# Nanobody edits at a helical face of an IraD/Gp25-like protein

The nanobody covered a largely helical surface of an IraD/Gp25-like domain-containing protein from Tessaracoccus, where hydrophobic side chains lay among charged and polar ones. All structures and binding changes here were computed by a prediction model that scored each variant's interface; none was measured.

Target sequence: MSIVSRPAPAQPVRAPRQALSLAGAVVETILGRRPLHQLRPHLSGHAFLSLARYVEDPHLRRAAIRRVRSQMPTERAVEASVTLDLDGRALTCVLRLDVRRGAWRCTHLTVLTPLGAVAA

Starting nanobody: QLQLVESGGGLVQPGGSLRLSCEASGFTVSTSIMAWYRQAPGKQRELVAFIATRGTTYYADSVKGRFTISRDNAKNTVYLQMNSLRPEDTAIYYCAKQGPRRLGPQPLYWGKGTPVTVSS

Backbone model:
């Protein structure tokens, strides 16, 4: 006996394996574990430029992946947050991935540092 | 002082070719990511191509297969070979030095630009 009728909640949309695999490959490239050229077809121009610039920072090659979180703000987009551990400090790698014609691409990439964090 | 000087622009008919040059001073082009951007009247500046320090290249979809970025370290110069030019390639072309994307803001350096007009 329920007086309140609600529509059934939509099932949570999980990020596709292809999108999560791409996010992982981008982060591996930042960490120096994957060559930059392999990522070229999988990022937008500005995101690929950002990736190229991060690859040239030797500090990031010492980092380790600590945690991966993702969500789908739409059915065609993934936002991923990858926590990196660098010298005892947490950094967050934020990625936006979008699908077009069945192909996922990273369209935005930023590594965030908290205010006052020191990058050694 | 860092300086970037573009040259080689001009008026060309559709289907023609131009080679743009970007002579750098104050730094070595092979130690930086070097890029070409363009800006058509009334539009935002867009990334055309870049070459990373280890030689990985990127081209925007609109120019892929027609444009080639290269560098000559002896002359400290970056080139953009533009073939099969179309009217939509009409723009001011800018050479840029992209600093590494270290944790924190990094400077971006631009040249003055060289105009390219493609018309019949």
């Amino acid at each position: 006996m329920s007086i309140v009728s609600r529509p059934a909640p939509a099932q949570p949309v999980r990020a596709p394996r292809q999108a999560l695999s791409l996010a992982g490959a981008v982060v591996e490239t930042i960490l120096g574990r994957r060559p930059l050229h392999q990522l070229r077809p999988h990022l937008s121009g500005h995101a690929f430029l950002s990736l190229a610039r991060y690859v040239e920072d030797p500090h990031l090659r010492r980092a380790a992946i600590r945690r991966v979180r993702s969500q789908m703000p739409t059915e065609r987009a993934v936002e991923a947050s990858v926590t990196l551990d660098l010298d005892g400090r947490a950094l967050t790698c934020v990625l936006r991935l979008d699908v077009r014609r069945g192909a996922w691409r990273c369209t935005h990439l930023t590594v965030l540092t908290p205010l006052g964090a020191v990058a050694a | 002082q860092l300086q970037l000087v573009e040259s080689g622009g001009g008026l060309v008919q559709p289907g023609g070719s131009l080679r743009l040059s970007c002579e750098a001073s104050g730094f070595t082009v092979s130690t930086s990511i070097m890029a070409w951007y363009r800006q058509a009247p009334g539009k935002q500046r867009e990334l055309v191509a870049f070459i990373a320090t280890r030689g990985t290249t990127y081209y925007a979809d609109s120019v892929k297969g027609r444009f080639t970025i290269s560098r000559d370290n002896a002359k400290n110069t970056v080139y953009l070979q533009m073939n099969s030019l179309r009217p939509e390639d009409t723009a001011i072309y800018y050479c840029a030095k992209q600093g590494p994307r270290r944790l924190g803001p990094q400077p971006l350096y631009w040249g003055k630009g060289t105009p390219v007009t493609v018309s019949s």

Residues are numbered sequentially along each chain, without an antibody numbering scheme.

## 1. Position 53

Arginine in place of Thr53 in the binder's CDR2 left predicted binding about unchanged. Threonine already touched and hydrogen-bonded to target Glu56. Arginine added a salt bridge to it, but binder Thr56 lost contact with target His37 and Phe48, possibly offsetting the gain. The starting design remained the incumbent, or best so far.

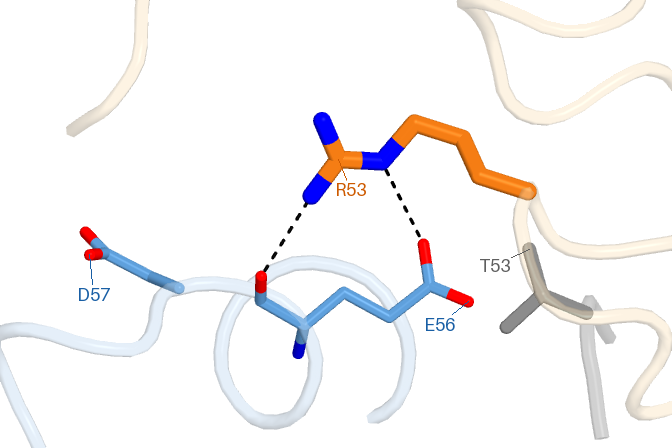
Arginine in place of Thr53 near target Glu56 and Asp57, with the old side chain gray, the new one orange and target residues blue. The close-ups each come from a single predicted structure, whose polar contacts are dashed; the text counts only contacts that most of the models share.

## 2. Positions 33, 101 and 103

With glutamine in place of Ile33, leucine in place of Arg101 and glutamate in place of Leu103, the design came out far behind in the prediction. Ile33 had rested against target Ala52, Arg53 and Glu56, Arg101 had hydrogen-bonded to target Arg53 and Tyr54, and Leu103 had touched target Thr113. The variant could not be placed reliably. Making two hydrophobic contact residues polar may have hurt, but no edit was isolated.

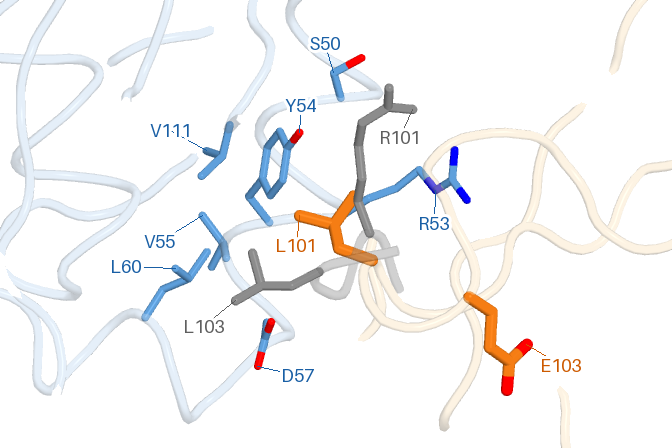
Leucine in place of Arg101 and glutamate in place of Leu103, laid onto the earlier pose near target Arg53, Tyr54, Leu60 and Val111.

## 3. Positions 102 and 107

Tyrosine in place of Arg102 and glutamate in place of Pro107, both in CDR3, were together predicted to improve binding. Tyrosine kept the contact with target Asp57, while adding packing and a main-chain hydrogen bond to target Arg53. Position 107 had no consistent contact before or after. The pose shifted, bringing framework Tyr37 against target His46 and Leu49. Either edit could have been responsible, and both were carried forward.

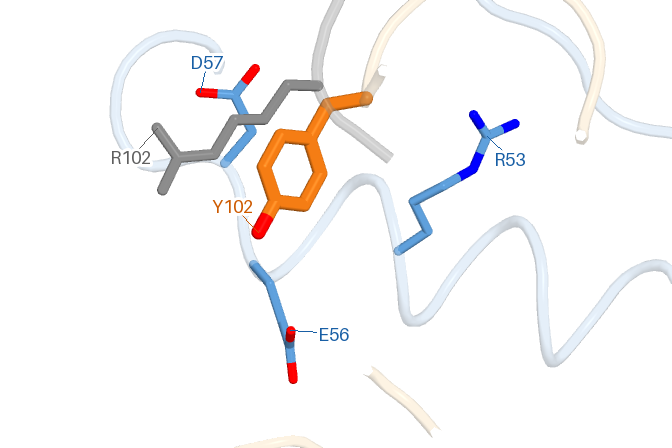
Tyrosine in place of Arg102, with target Arg53, Glu56 and Asp57.

## 4. Position 102

Isoleucine in place of Tyr102 was superior by the score and entered the incumbent. The main-chain hydrogen bond to target Arg53 and the contact with target Asp57 persisted, while packing moved from target Arg53 to Tyr54. A compact, branched hydrophobic group may have fitted beside that ring better than a second aromatic did.

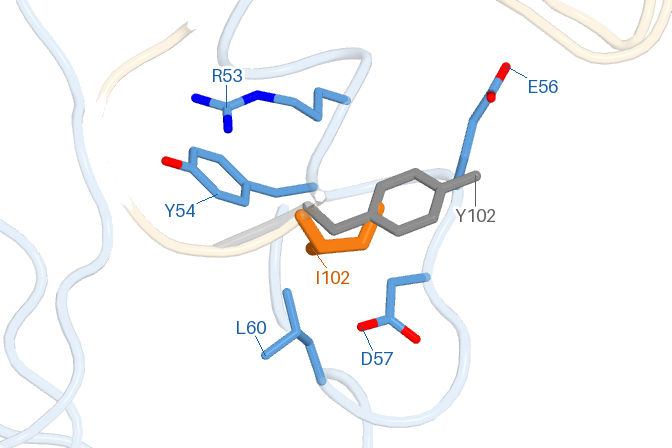
Isoleucine in place of Tyr102, with target Arg53, Tyr54 and Asp57.

## 5. Position 106

Leucine in place of Gln106 came out about level in the prediction and was not retained. Glutamine had hydrogen-bonded to target His46 and to the backbone of target His46 and Ser50. Leucine gave up those bonds and lay against target His46, Leu49, Ser50 and Arg53, so broader packing appeared to balance the lost polar contacts.

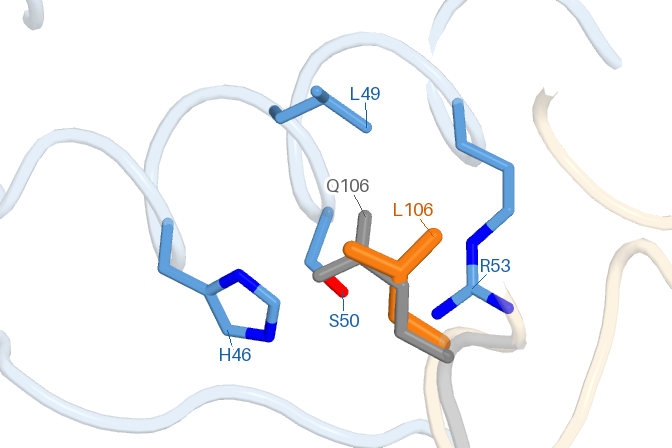
Leucine in place of Gln106, with target His46, Leu49, Ser50 and Arg53.

## 6. Position 103

Phenylalanine in place of Leu103 came out ahead in the prediction and was kept. In the incumbent, leucine had touched only target Val111, whereas the ring also reached target Leu60, Leu91 and Thr113. The larger side chain probably covered this mostly hydrophobic patch more completely, shielding it from water.

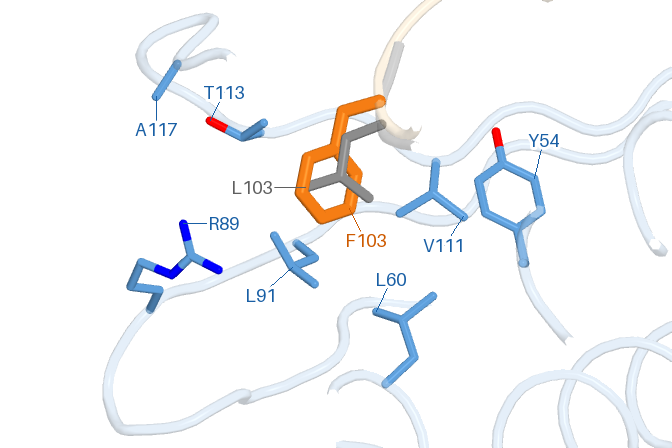
Phenylalanine in place of Leu103, with target Tyr54, Leu60, Leu91, Val111 and Thr113.

## 7. Position 106

Leucine in place of Gln106, now alongside binder Phe103, was inferior by the score. In this incumbent, glutamine already reached target Arg53 as well as Leu49 and Ser50, so leucine may have offered too little new packing to repay the lost hydrogen bonds. Binder Tyr37 also parted from target Leu49. Glutamine stayed.

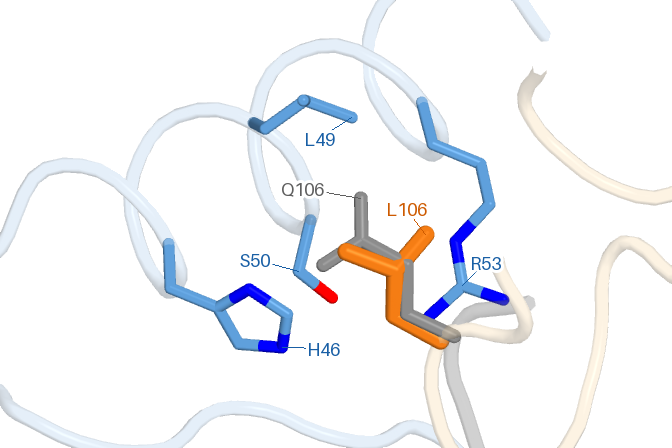
Leucine in place of Gln106, beside target His46, Leu49, Ser50 and Arg53.

## 8. Positions 98, 101 and 106

Valine in place of Gln98, serine in place of Arg101 and leucine in place of Gln106 were jointly predicted to impair binding. Serine preserved the main-chain hydrogen bond to target Arg53. Valine touched target Leu49 but could not bond to its backbone as glutamine had, and leucine forfeited the bonds to target His46 and Ser50. These polar losses were a plausible cause, although this design did not separate the edits.

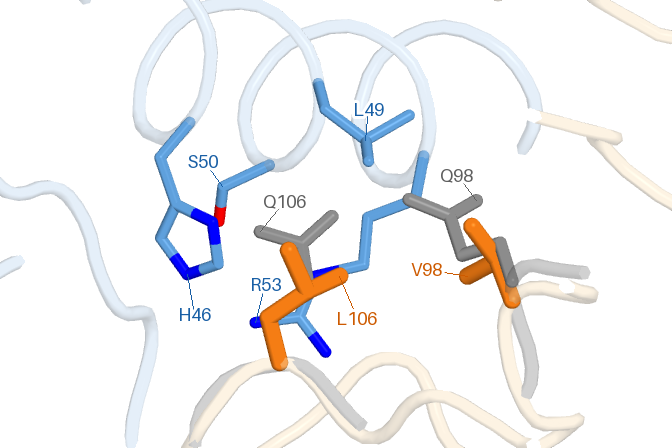
Leucine in place of Gln106 and valine in place of Gln98, with target His46, Leu49, Ser50 and Arg53.

## 9. Position 98

On its own, valine in place of Gln98 came out behind in the prediction. It contacted target Leu49 and Arg53 but lacked glutamine's hydrogen bond to the Leu49 backbone, and binder Tyr37 lost its hold on target His46 and Leu49. The short, branched side chain seemed a poor substitute for a longer, flexible one, and the incumbent stood.

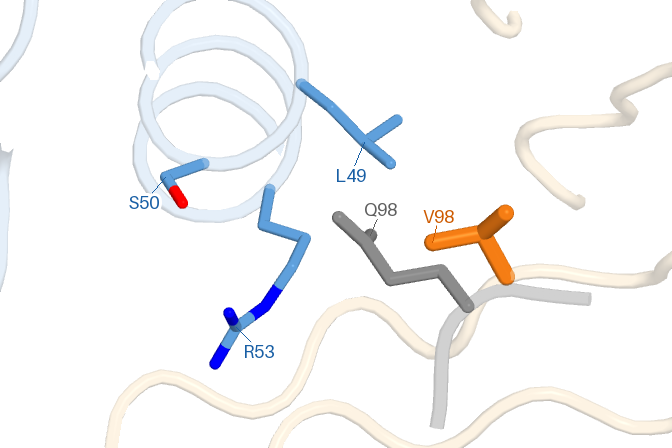
Valine in place of Gln98, with target Leu49, Ser50 and Arg53.

## 10. Positions 32, 52 and 106

A design with asparagine in place of Ser32, leucine in place of Ala52 and leucine in place of Gln106 was comparable to the incumbent by the score. Neither residue at position 32 engaged the target steadily. Leu52 leaned on target Glu56, which alanine had only grazed, while Leu106 again traded hydrogen bonds for packing. The added CDR2 contact may have compensated for that trade. None of the edits was kept.

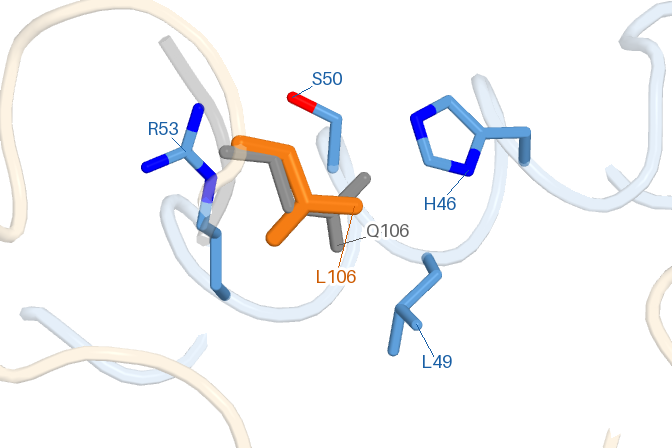
Leucine in place of Gln106, shown with target His46, Leu49, Ser50 and Arg53.

## 11. Positions 58 and 104

Tryptophan in place of Tyr58, with valine in place of Gly104, was inferior by the score. Tryptophan kept contact with target Phe48 but exchanged target Leu36 and His37 for Gly45. Valine lost glycine's backbone pairing with target Val111. The pose moved, and binder Asp61 lost its salt bridge to target Arg40. Extra bulk at either position could have displaced the binder.

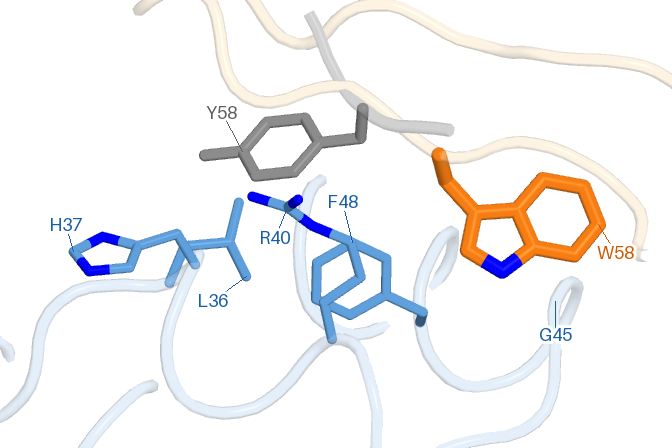
Tryptophan in place of Tyr58, with target Leu36, His37, Arg40, Gly45 and Phe48.

## 12. Positions 52, 104 and 106

Leucine in place of Ala52, isoleucine in place of Gly104 and leucine in place of Gln106 came out ahead in the prediction, and all were carried forward. Leu52 settled against target Glu56, and Leu106 against target His46, Leu49, Ser50 and Arg53. Ile104 kept the main-chain hydrogen bond to target Arg53 but lost the pairing with target Val111.

Comparison with design 10 pointed toward Ile104, although that design also differed at position 32. Isoleucine's own contacts did not explain the gain; it may have restrained the loop in a shape that suited Leu106.

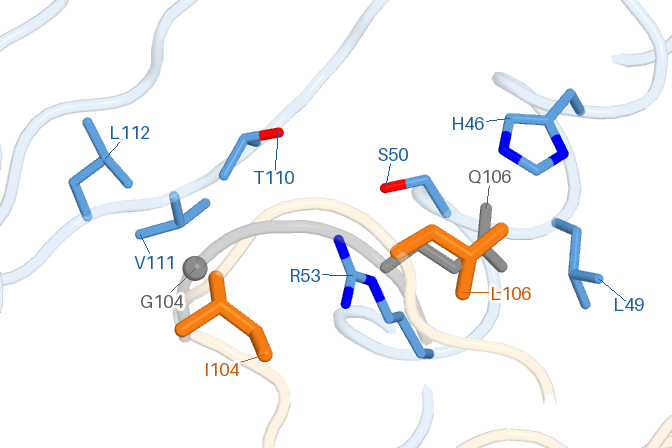
Leucine in place of Gln106 and isoleucine in place of Gly104, with target His46, Leu49, Ser50, Arg53 and Val111.

## 13. Position 100

Serine in place of Pro100 made no appreciable difference to predicted binding. Neither residue had a lasting contact with the target, and the result suggested that CDR3 did not depend on proline's rigidity here. The incumbent was unchanged.

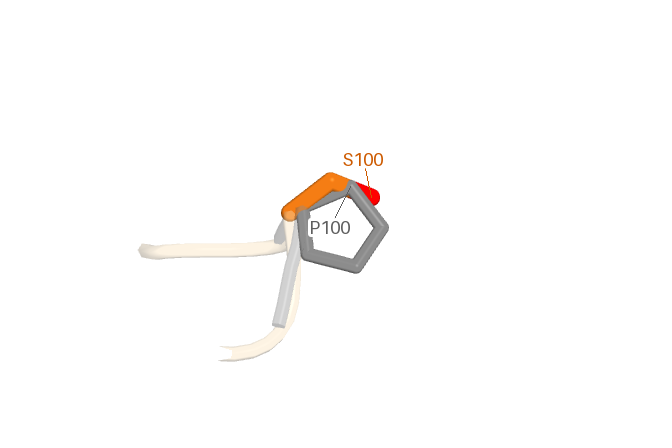
Serine in place of Pro100, with no target residue close enough to be drawn.

## 14. Position 106

Arginine in place of Leu106 was predicted to impair binding severely. Leucine had nestled among target His46, Leu49, Ser50 and Arg53, whereas the variant yielded no trustworthy arrangement of the complex. A long, positive side chain may have been crowded there or repelled by target Arg53.

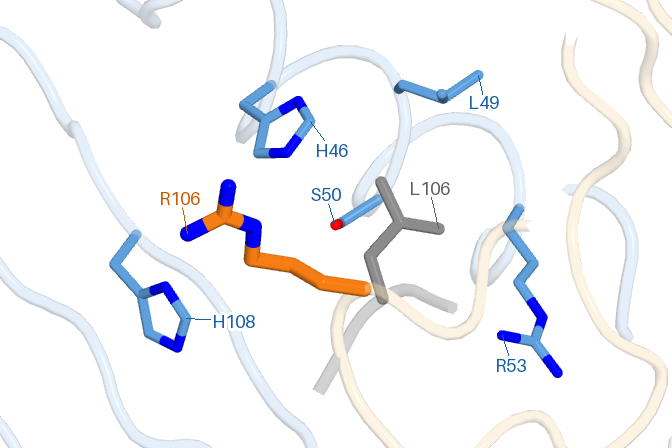
Arginine in place of Leu106, with target His46, Leu49, Ser50, Arg53 and His108.

## 15. Positions 50 and 98

Serine in place of Phe50, with methionine in place of Gln98, finished roughly even with the incumbent in the prediction. Phenylalanine had covered target Phe48, Leu49 and Ala52, while serine merely brushed the first two. Methionine kept the contact with target Arg53 and added target Leu49, perhaps making up for the missing ring. Neither edit was adopted.

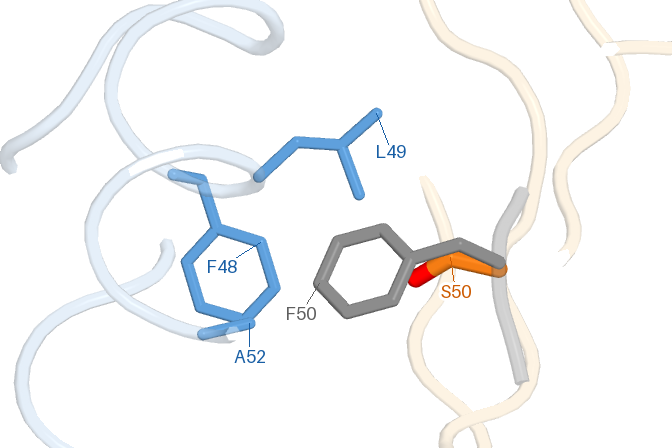
Serine in place of Phe50, with target Phe48, Leu49 and Ala52.

## 16. Position 58

Phenylalanine in place of Tyr58 was about equal by the score, so tyrosine remained. Both rings lay against target Leu36, His37 and Phe48, suggesting that the hydroxyl contributed little.

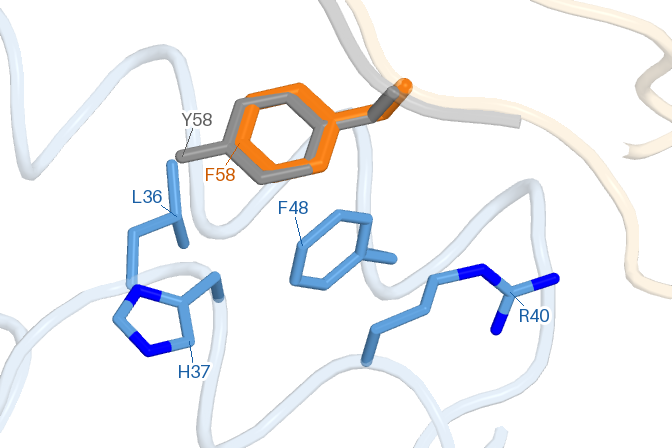
Phenylalanine in place of Tyr58, with target Leu36, His37, Arg40 and Phe48.

## The best design and what the predictions favored

Design 12 was the best overall, far superior to the start by the score and with a confidently predicted interface. It differed from the starting nanobody by Leu52, Ile102, Phe103, Ile104, Leu106 and Glu107.

Final nanobody: QLQLVESGGGLVQPGGSLRLSCEASGFTVSTSIMAWYRQAPGKQRELVAFILTRGTTYYADSVKGRFTISRDNAKNTVYLQMNSLRPEDTAIYYCAKQGPRIFIPLELYWGKGTPVTVSS

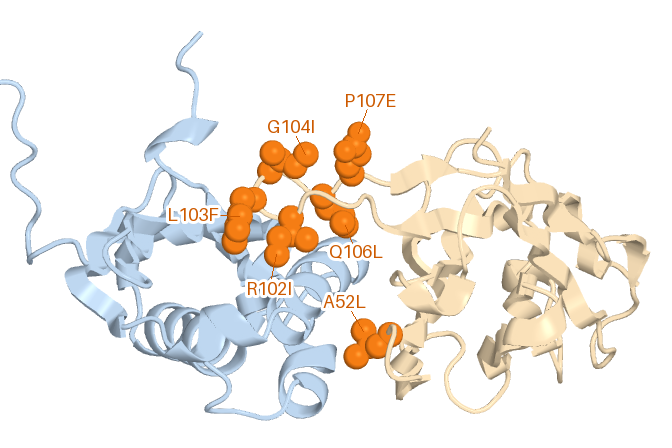
The whole final complex, with the target pale blue, the binder pale orange and side chains that differ from the start as orange spheres.

The predictions favored a hydrophobic CDR3 whose main chain hydrogen-bonded to target Arg53 and Tyr54. Single edits supported isoleucine at binder position 102, against target Tyr54 and Asp57, and phenylalanine at 103, over target Leu60, Val111 and Thr113. Leucine at 106 depended on context: alone it was neutral or unfavorable, and it came out ahead only together with binder Leu52 and Ile104.

Along the target helix, binder Ile33, Tyr37, Phe50 and Leu108 surrounded target Leu49, although Phe50 could give way to serine when methionine occupied position 98. Tyrosine or phenylalanine at binder position 58 suited target Leu36, His37 and Phe48. Polar links joined binder Tyr37 to target His46, binder Thr53 to target Glu56 and binder Asp61 to target Arg40; an extra salt bridge to target Glu56 brought no predicted gain.

The predictions disfavored arginine at binder position 106 and valine at 98. With less certainty, because the edits came in groups, they also argued against polar replacements at 33 and 103 made alongside leucine at 101, and against tryptophan at 58 paired with valine at 104.